# Side-chain substitutions in a minibinder against a bacterial flavin reductase family protein

The site on this bacterial flavin reductase family protein posed a problem of mixed chemistry. Acidic and basic side chains lay among glycine- and proline-containing loops with exposed backbone, so a binder had to accommodate both charges and replace the hydrogen bonds of displaced water. All structures and binding effects reported here were computed, not measured.

Target sequence: MTHSRNDPAPPALMIDTSRIGGRERYQLLTSLVVPRPIGWLSTRSGAGVPNLAPFSYFAALSATPMLVGISIGSRGGIPKDSLLNIRDIGGFCVNIVTERQLTAMNDSAGEHGPEVDEFDVAGLPMAEAERVGAPYVENCPAVFECRLFKEVELGGTANTLVIGEVLAVRLHPELHFAPGTHLVDPEALRPVGRLGGEFYAPLGPVLRIPRSVVP

Starting binder sequence: GDDFEALLRRFRYEAAKLARYFRRRLRREFNRYLREQNGDDDYDDDGDGDIDDYGIEENDDELRVLAALRRRLDKMLARELARLYRRIFLR

Predicted complex (target, then binder):
Amino acid sequence: MTHSRNDPAPPALMIDTSRIGGRERYQLLTSLVVPRPIGWLSTRSGAGVPNLAPFSYFAALSATPMLVGISIGSRGGIPKDSLLNIRDIGGFCVNIVTERQLTAMNDSAGEHGPEVDEFDVAGLPMAEAERVGAPYVENCPAVFECRLFKEVELGGTANTLVIGEVLAVRLHPELHFAPGTHLVDPEALRPVGRLGGEFYAPLGPVLRIPRSVVP
Amino acid sequence: GDDFEALLRRFRYEAAKLARYFRRRLRREFNRYLREQNGDDDYDDDGDGDIDDYGIEENDDELRVLAALRRRLDKMLARELARLYRRIFLR
């Protein structure tokens, strides 16, 4: 096709986010900010009740100190149990979601009765963290043990950004580092990203793009 | 004594589980109401996770429904807590 240079380009679609509803804003945000890493938070209440739930508003924030962020929302002012538990004990674990874990992660998000443990329903082994008073998913390949570093209120009361300082990184022996580094091999990890709606993306072909060097 | 301390710890643990259950039930019932009012599958978040969303701001009528649901579920929680208290402390 050799004619495109002479044809007028169609005008870009421009969407003024102040002129659409919250549902449209959410759909645009979550289908364009992709793939999102999933922070599968395991927490414990002040009374000792464990909790496990996935959050896809999860990002690395700093290397020194080593910080991650999870933006936790609410519905009608009803706080999530993960947030309440983090406030109670000042600590939590982030279980990195891989392809192997995806079905169990999705099952952990469901509704359960008061005597039902999300770990049991999803068939997940629970273990106790060393640095924080929270549990972790024992067979998860990579786990961050985090202390609560800071909370930042976002957009009034709807979202709170929880910032965790990673005190320890727990790795399954099957994971490998690239030689001479602490870069975990993504082919061994097989991470999963969340897309818009009910869609997820596994790791695709890994590309290496060396930095350009001008002689 | 030590026996009372252990019973109190058990009560606090079980009470926390009940409070968590009813908080989640409140969220689920409100999401179901919103879904029925708006005909929208995006309200299918019924767990403690982030799928939700903030796509819709609640209006005054919806907040009145939430308050009514909260009152009903608080009464149910109070009954379950009383039953738990009797089970743990009164033998």
């Amino acid at each position: 096709m050799t004619h495109s240079r002479n044809d007028p380009a169609p005008p870009a679609l421009m969407i003024d986010t102040s002129r659409i509803g919250g549902r449209e804003r959410y759909q645009l945000l979550t289908s364009l900010v992709v793939p999102r890493p999933i922070g599968w938070l395991s927490t414990r209440s002040g009374a000792g009740v464990p909790n496990l739930a996935p959050f896809s508003y999860f990002a690395a924030l700093s290397a020194t100190p080593m910080l991650v962020g999870i933006s936790i929302g609410s519905r009608g002012g009803i706080p999530k149990d993960s947030l309440l538990n983090i406030r109670d004990i000042g600590g939590f674990c982030v279980n990195i979601v891989t392809e192997r874990q995806l079905t169990a992660m999705n099952d952990s998000a469901g509704e359960h009765g008061p005597e039902v443990d999300e770990f049991d329903v999803a068939g997940l082994p629970m273990a106790e963290a060393e640095r924080v008073g929270a549990p972790y998913v024992e067979n998860c390949p990579a786990v961050f043990e985090c202390r609560l570093f800071k909370e930042v209120e976002l957009g009034g009361t709807a979202n709170t950004l929880v910032i965790g300082e990673v005190l320890a990184v727990r790795l399954h022996p099957e994971l490998h580092f690239a030689p001479g580094t602490h870069l975990v091999d993504p082919e061994a990890l097989r991470p999963v990203g969340r897309l818009g709606g009910e869609f997820y993306a596994p790791l695709g072909p890994v590309l290496r793009i060396p930095r350009s060097v001008v002689p | 004594g030590d026996d009372f301390e252990a019973l109190l710890r058990r009560f606090r643990y079980e009470a926390a589980k009940l409070a968590r259950y009813f908080r989640r039930r409140l969220r689920r019932e409100f999401n179901r109401y919103l879904r029925e009012q708006n005909g929208d599958d995006d309200y299918d978040d019924d767990g403690d996770g982030d799928i939700d969303d903030y796509g819709i701001e609640e209006n005054d009528d919806e907040l009145r429904v939430l308050a009514a649901l909260r009152r009903r579920l608080d009464k149910m929680l109070a009954r379950e807590l009383a039953r738990l208290y009797r089970r743990i402390f009164l033998r």

The 91-residue binder faced the site with a basic first helix, an acidic loop and part of a second helix. Each variant was made from, and compared with, the best design so far, termed the template. All substitutions were in the binder.

## 1. R20→Y and D48→M

In the first helix, R20 hydrogen-bonded to target N51 and paired with E118. Loop residue D48 hydrogen-bonded to target N51, S82 and the D81 backbone. Here the substitutions sharply lowered predicted binding. No reliable pose emerged; removing both charged anchors near target N51 may have been responsible.

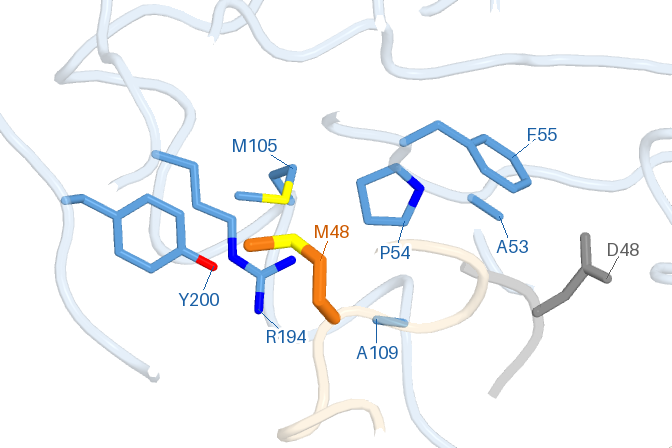
D48→M, overlaid on the earlier pose near target P54, A109 and R194, with the old side chain gray, the new orange and target residues blue. These views use one predicted model apiece and draw its polar contacts as dashes; the text goes by what most predictions agree on, which may be fewer bonds.

## 2. A16→L, L18→F and I56→Q

Helix residues A16 and L18 grazed target V49 and packed against P114, respectively, while loop residue I56 grazed target R23. The predicted binding outcome was a large loss. The complex could not be modelled confidently, and the modest original contacts did not explain why.

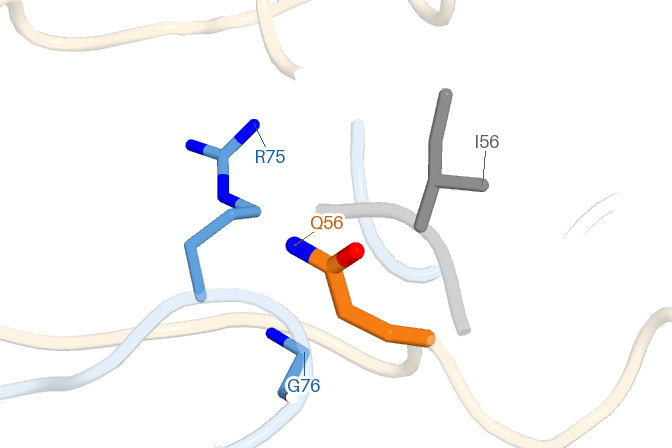
I56→Q, overlaid on the earlier pose near target R75 and G76.

## 3. R28→K and L66→M

R28 formed a salt bridge with target E111, and L66, in the second helix, rested on target G76 and I78. Carrying these substitutions, the binder was essentially unchanged in predicted binding. K28 still touched target E111 without the bridge, and M66 lay against target R75 and G76, suggesting that similar side chains sufficed here.

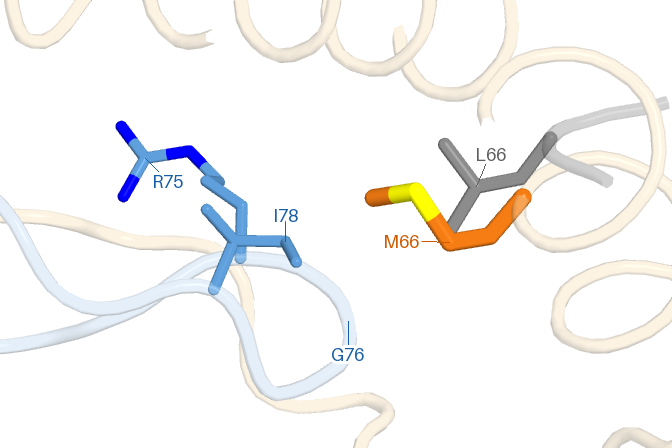
L66→M beside target R75, G76 and I78.

## 4. Y21→K and D40→P

Helix residue Y21 covered target H112, G113 and P114, and loop residue D40 paired with target R23. For predicted binding, the pair was detrimental. K21 kept target P114 and bridged to E115, while P40 made no lasting contact. The new charge pair apparently did not offset the lost ring packing and lost bridge.

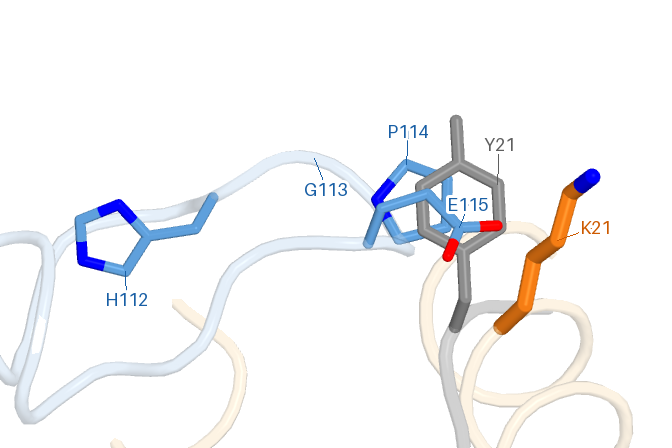
Y21→K beside target H112, G113, P114 and E115.

## 5. K17→H and R28→N

K17 lay against target V49 and P114, and R28 paired with target E111. Here the substitutions lowered predicted binding. H17 retained only target V49, while N28 touched target E111 and hydrogen-bonded to the H112 backbone. Removing positive charge near an acidic surface was a plausible cause.

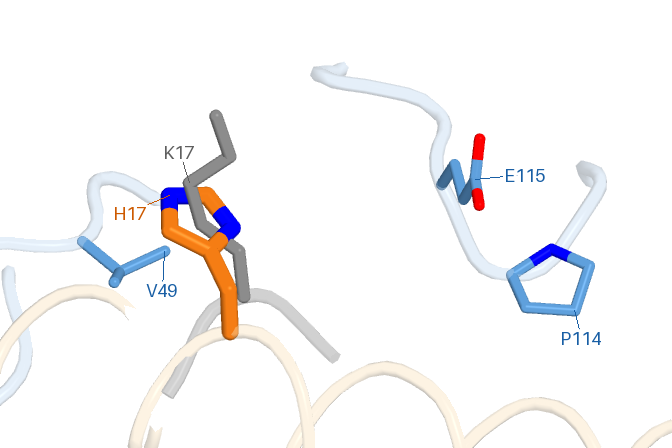
K17→H beside target V49, P114 and E115.

## 6. R24→F and D53→G

Helix residue R24 hydrogen-bonded to target N51 and bridged D81 and E118; loop residue D53 touched target Y26. The computed binding outcome was a loss. F24 settled on target E111, H112 and G113, and G53 lost steady contact. A ring cannot neutralize carboxylates, which may explain the decline, although glycine could also have loosened the loop.

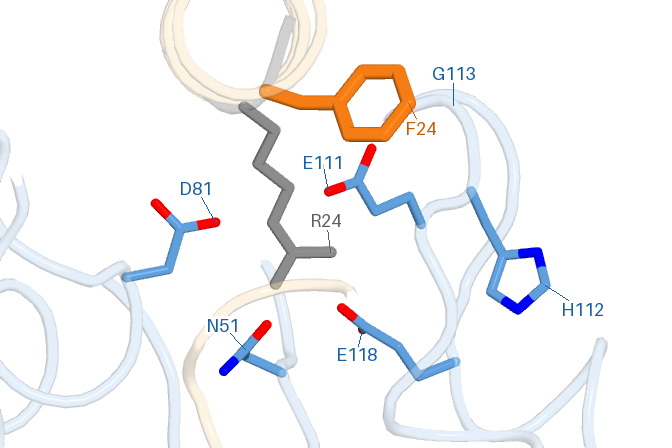
R24→F among target N51, D81, H112 and E118.

## 7. R27→M and D40→E

R27 packed against target I78 and hydrogen-bonded to the P79 backbone, close to the like-charged K80. D40 paired with target R23. With both substitutions, the binder was about unchanged in modelled binding. M27 rested on target R75 and I78, and E40 preserved the bridge. Relief of repulsion may have balanced the lost hydrogen bond.

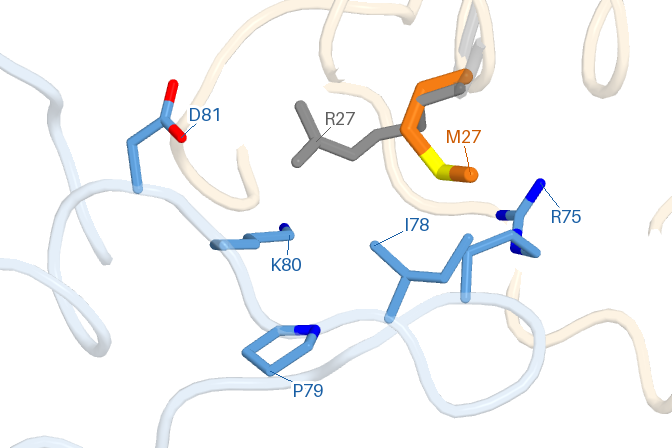
R27→M beside target R75, I78, P79 and K80.

## 8. Y21→M, D48→S and D50→A

Y21 covered target H112 to P114, and D48 hydrogen-bonded around target N51 and S82. Loop residue D50 bonded to target P54, S56 and Y57 and paired with R194. For expected binding, the set was detrimental. M21 kept only target P114, S48 moved to target A109, and A50 disengaged. Reduced ring packing and a dismantled polar network could each have contributed.

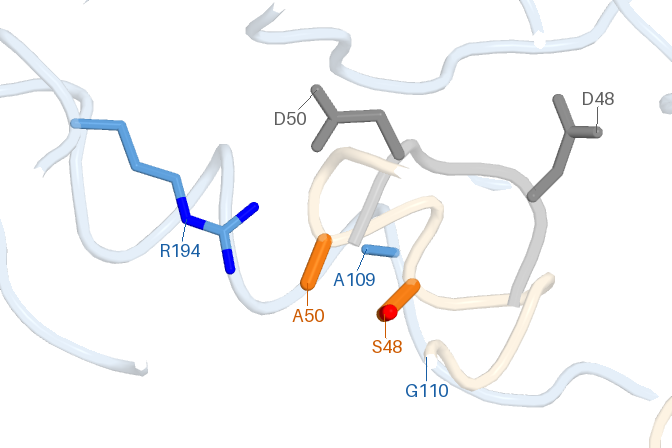
D48→S and D50→A near target A109, G110 and R194, with the old binder overlaid on the new pose.

## 9. L18→N, D45→H and E58→K

L18 touched target P114. In the loop, D45 had no steady partner and E58 hydrogen-bonded to the target G76 backbone. Here the substitutions reduced predicted binding. N18 disengaged, H45 grazed target R75 and A109, and K58 only brushed target G76. A less acidic loop may have suited the nearby basic target residues poorly.

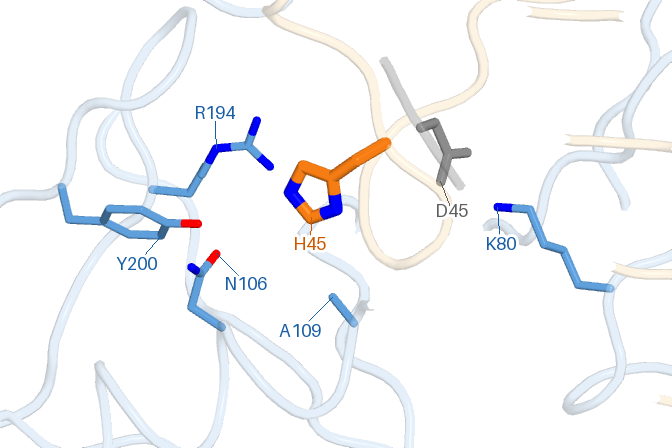
D45→H near target K80, A109 and R194.

## 10. D42→Y and D48→E

Loop residue D42 paired with target R23, and D48 hydrogen-bonded to target N51, D81 and S82. The predicted binding outcome was a wash. Y42 made no lasting contact, and E48 merely touched target P54. The contacts did not explain this tolerance, but it suggested that the D48 network was dispensable.

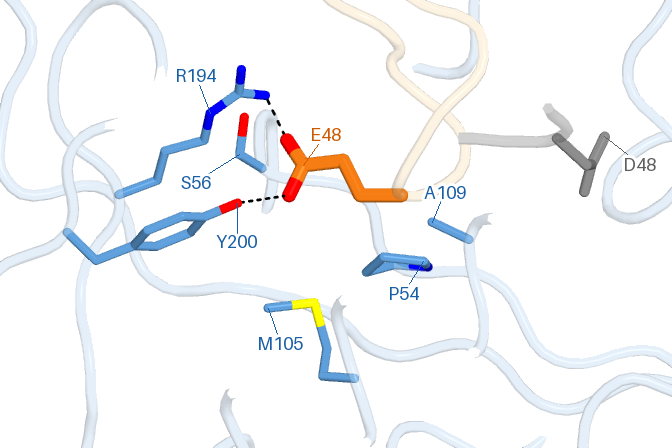
D48→E near target P54, S56 and R194, with the old binder overlaid on the new pose.

## 11. L18→N and I51→E

L18 touched target P114, and loop residue I51 lay against target R194. Carrying these substitutions, the binder was roughly unchanged in predicted binding. N18 grazed target P114, while E51 paired with target R194 and hydrogen-bonded to Y200. These bonds may only have repaid the cost of desolvation and lost packing.

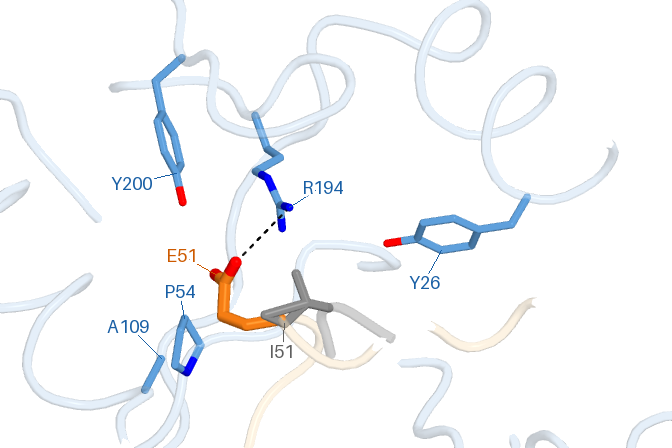
I51→E beside target P54, R194 and Y200.

## 12. R20→K and G55→W

R20 engaged target N51, D81 and E118, and loop residue G55 made backbone hydrogen bonds to target G22 and R23. For predicted binding, the pair was beneficial, and the variant became the template. K20 kept target N51 and E118 and added the P50 backbone, while W55 packed against target G22, R23 and Y26. Binder R24 also gained a hydrogen bond to target H112. Both the compact amine and the broad indole plausibly helped.

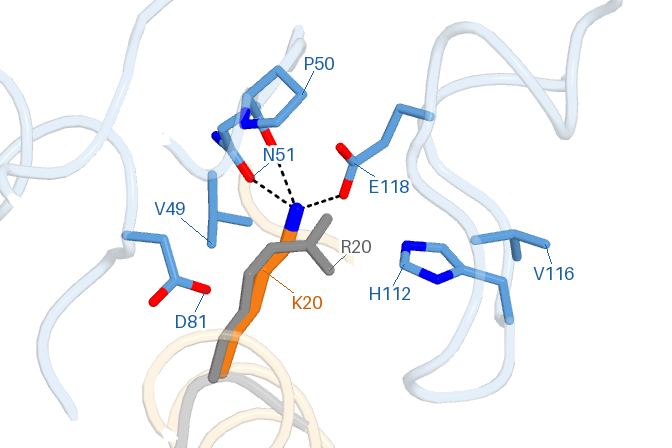
R20→K among target P50, N51, D81 and E118.

## 13. K20→R, Y43→V and Y54→M

K20 bonded to target P50, N51 and E118. In the loop, Y43 had no steady partner, and the Y54 backbone bonded to target R75. Here the substitutions lowered computed binding. R20 exchanged target P50 for D81 and V116, V43 grazed target R75, and M54 kept the backbone bond. Binder R24 lost its bond to target H112. The result was consistent with a preference for lysine, without isolating it.

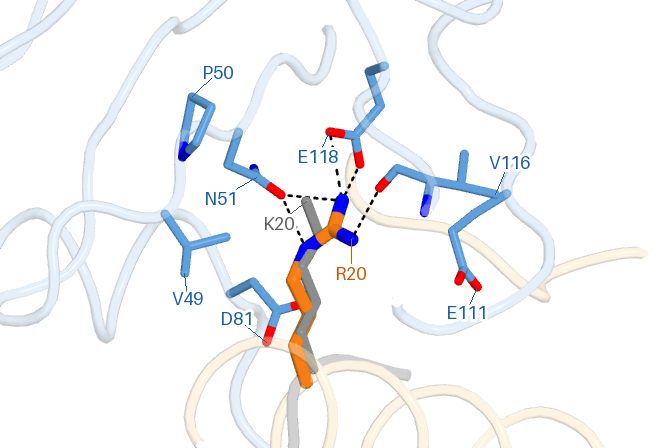
K20→R among target P50, N51, V116 and E118.

## 14. D44→V, I51→D and D53→S

Within the loop, D44 had no steady partner, I51 touched target P54, A109 and R194, and D53 paired with target R75 and K80. The predicted binding outcome was a gain, and this variant became the template. V44 remained free, the D51 backbone bonded to target Y26, and S53 grazed target Y26 and R75. Binder D52 gained a bridge to target R194, so loop rearrangement may have been responsible.

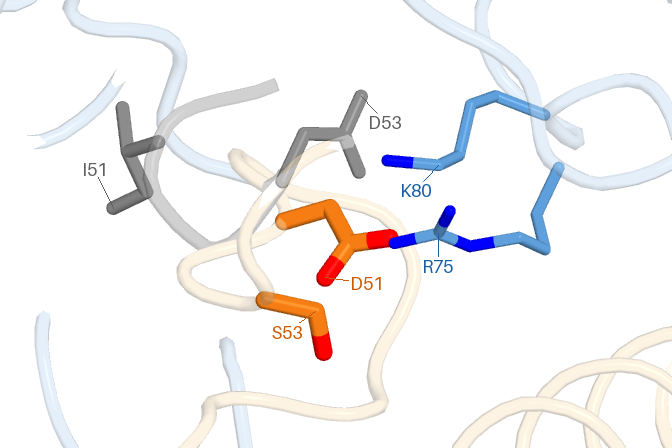
I51→D and D53→S near target R75 and K80, with the old binder overlaid on the new pose.

## 15. D40→N and Y54→E

D40 now only grazed target R23, while Y54 packed against it and made a backbone bond to target R75. Carrying these substitutions, the binder was improved in predicted binding and became the template. N40 had no steady partner, but E54 lay against target Y26 and Y57, hydrogen-bonding to the latter. Binder K17 also paired with target E115. A carboxylate suits a tyrosine partner, which may partly explain the gain.

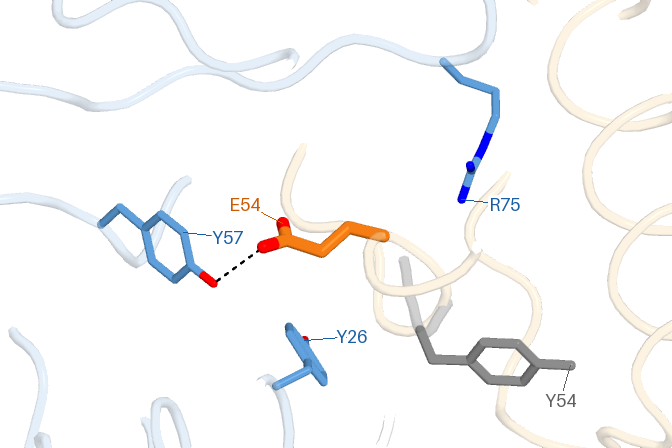
Y54→E near target Y26, Y57 and R75, with the old binder overlaid on the new pose.

## 16. Y21→W, D45→A and R70→K

Y21 covered target G113 and P114, D45 grazed target A109, and R70, in the second helix, grazed target G76 and I78. For expected binding, the set was about neutral, and the template was retained. W21 kept the packing and added a bond to the target H112 backbone, A45 still grazed target A109, and K70 disengaged. Either ring apparently served at position 21.

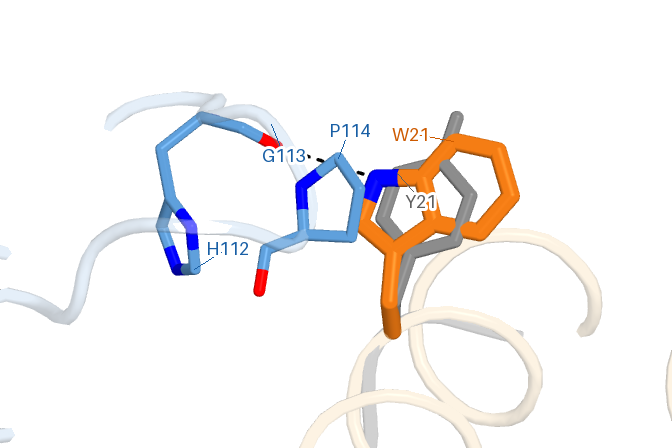
Y21→W beside target H112, G113 and P114.

## The final design and the target's preferences

Variant 15 was best overall, with a confidently modelled interface and far better predicted binding than the start. It carried R20→K, D40→N, D44→V, I51→D, D53→S, Y54→E and G55→W.

Final binder sequence: GDDFEALLRRFRYEAAKLAKYFRRRLRREFNRYLREQNGNDDYVDDGDGDDDSEWIEENDDELRVLAALRRRLDKMLARELARLYRRIFLR

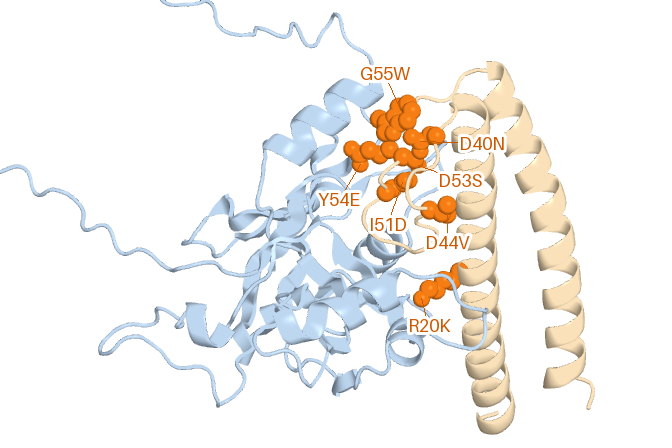
The final complex, with the target pale blue, the binder pale orange and side chains differing from the start as orange spheres.

Because substitutions came in groups, preferences at single positions remained inferences. On the binder's first helix, the predictions favored basic residues at 17, 20 and 24, facing target E115, E118 and D81, with lysine the likely choice at 20. They also favored an aromatic ring at 21 over target G113 and P114. Binder positions 27, 28 and 66 tolerated other long side chains.

In the loop, the predictions favored acids facing target arginines: in the final model, binder D50 and D52 paired with target R194, and binder D51 and E58 with target R75. Glutamate at 54 and tryptophan at 55 suited the patch around target Y26.

The changes to avoid were those found only in variants with lower predicted binding, notably uncharged rings at 20 or 24, non-aromatic residues at 21, alanine at 50 and charge reversal at 58. The combination of A16→L, L18→F and I56→Q was also strongly disfavored, for reasons the contacts did not reveal.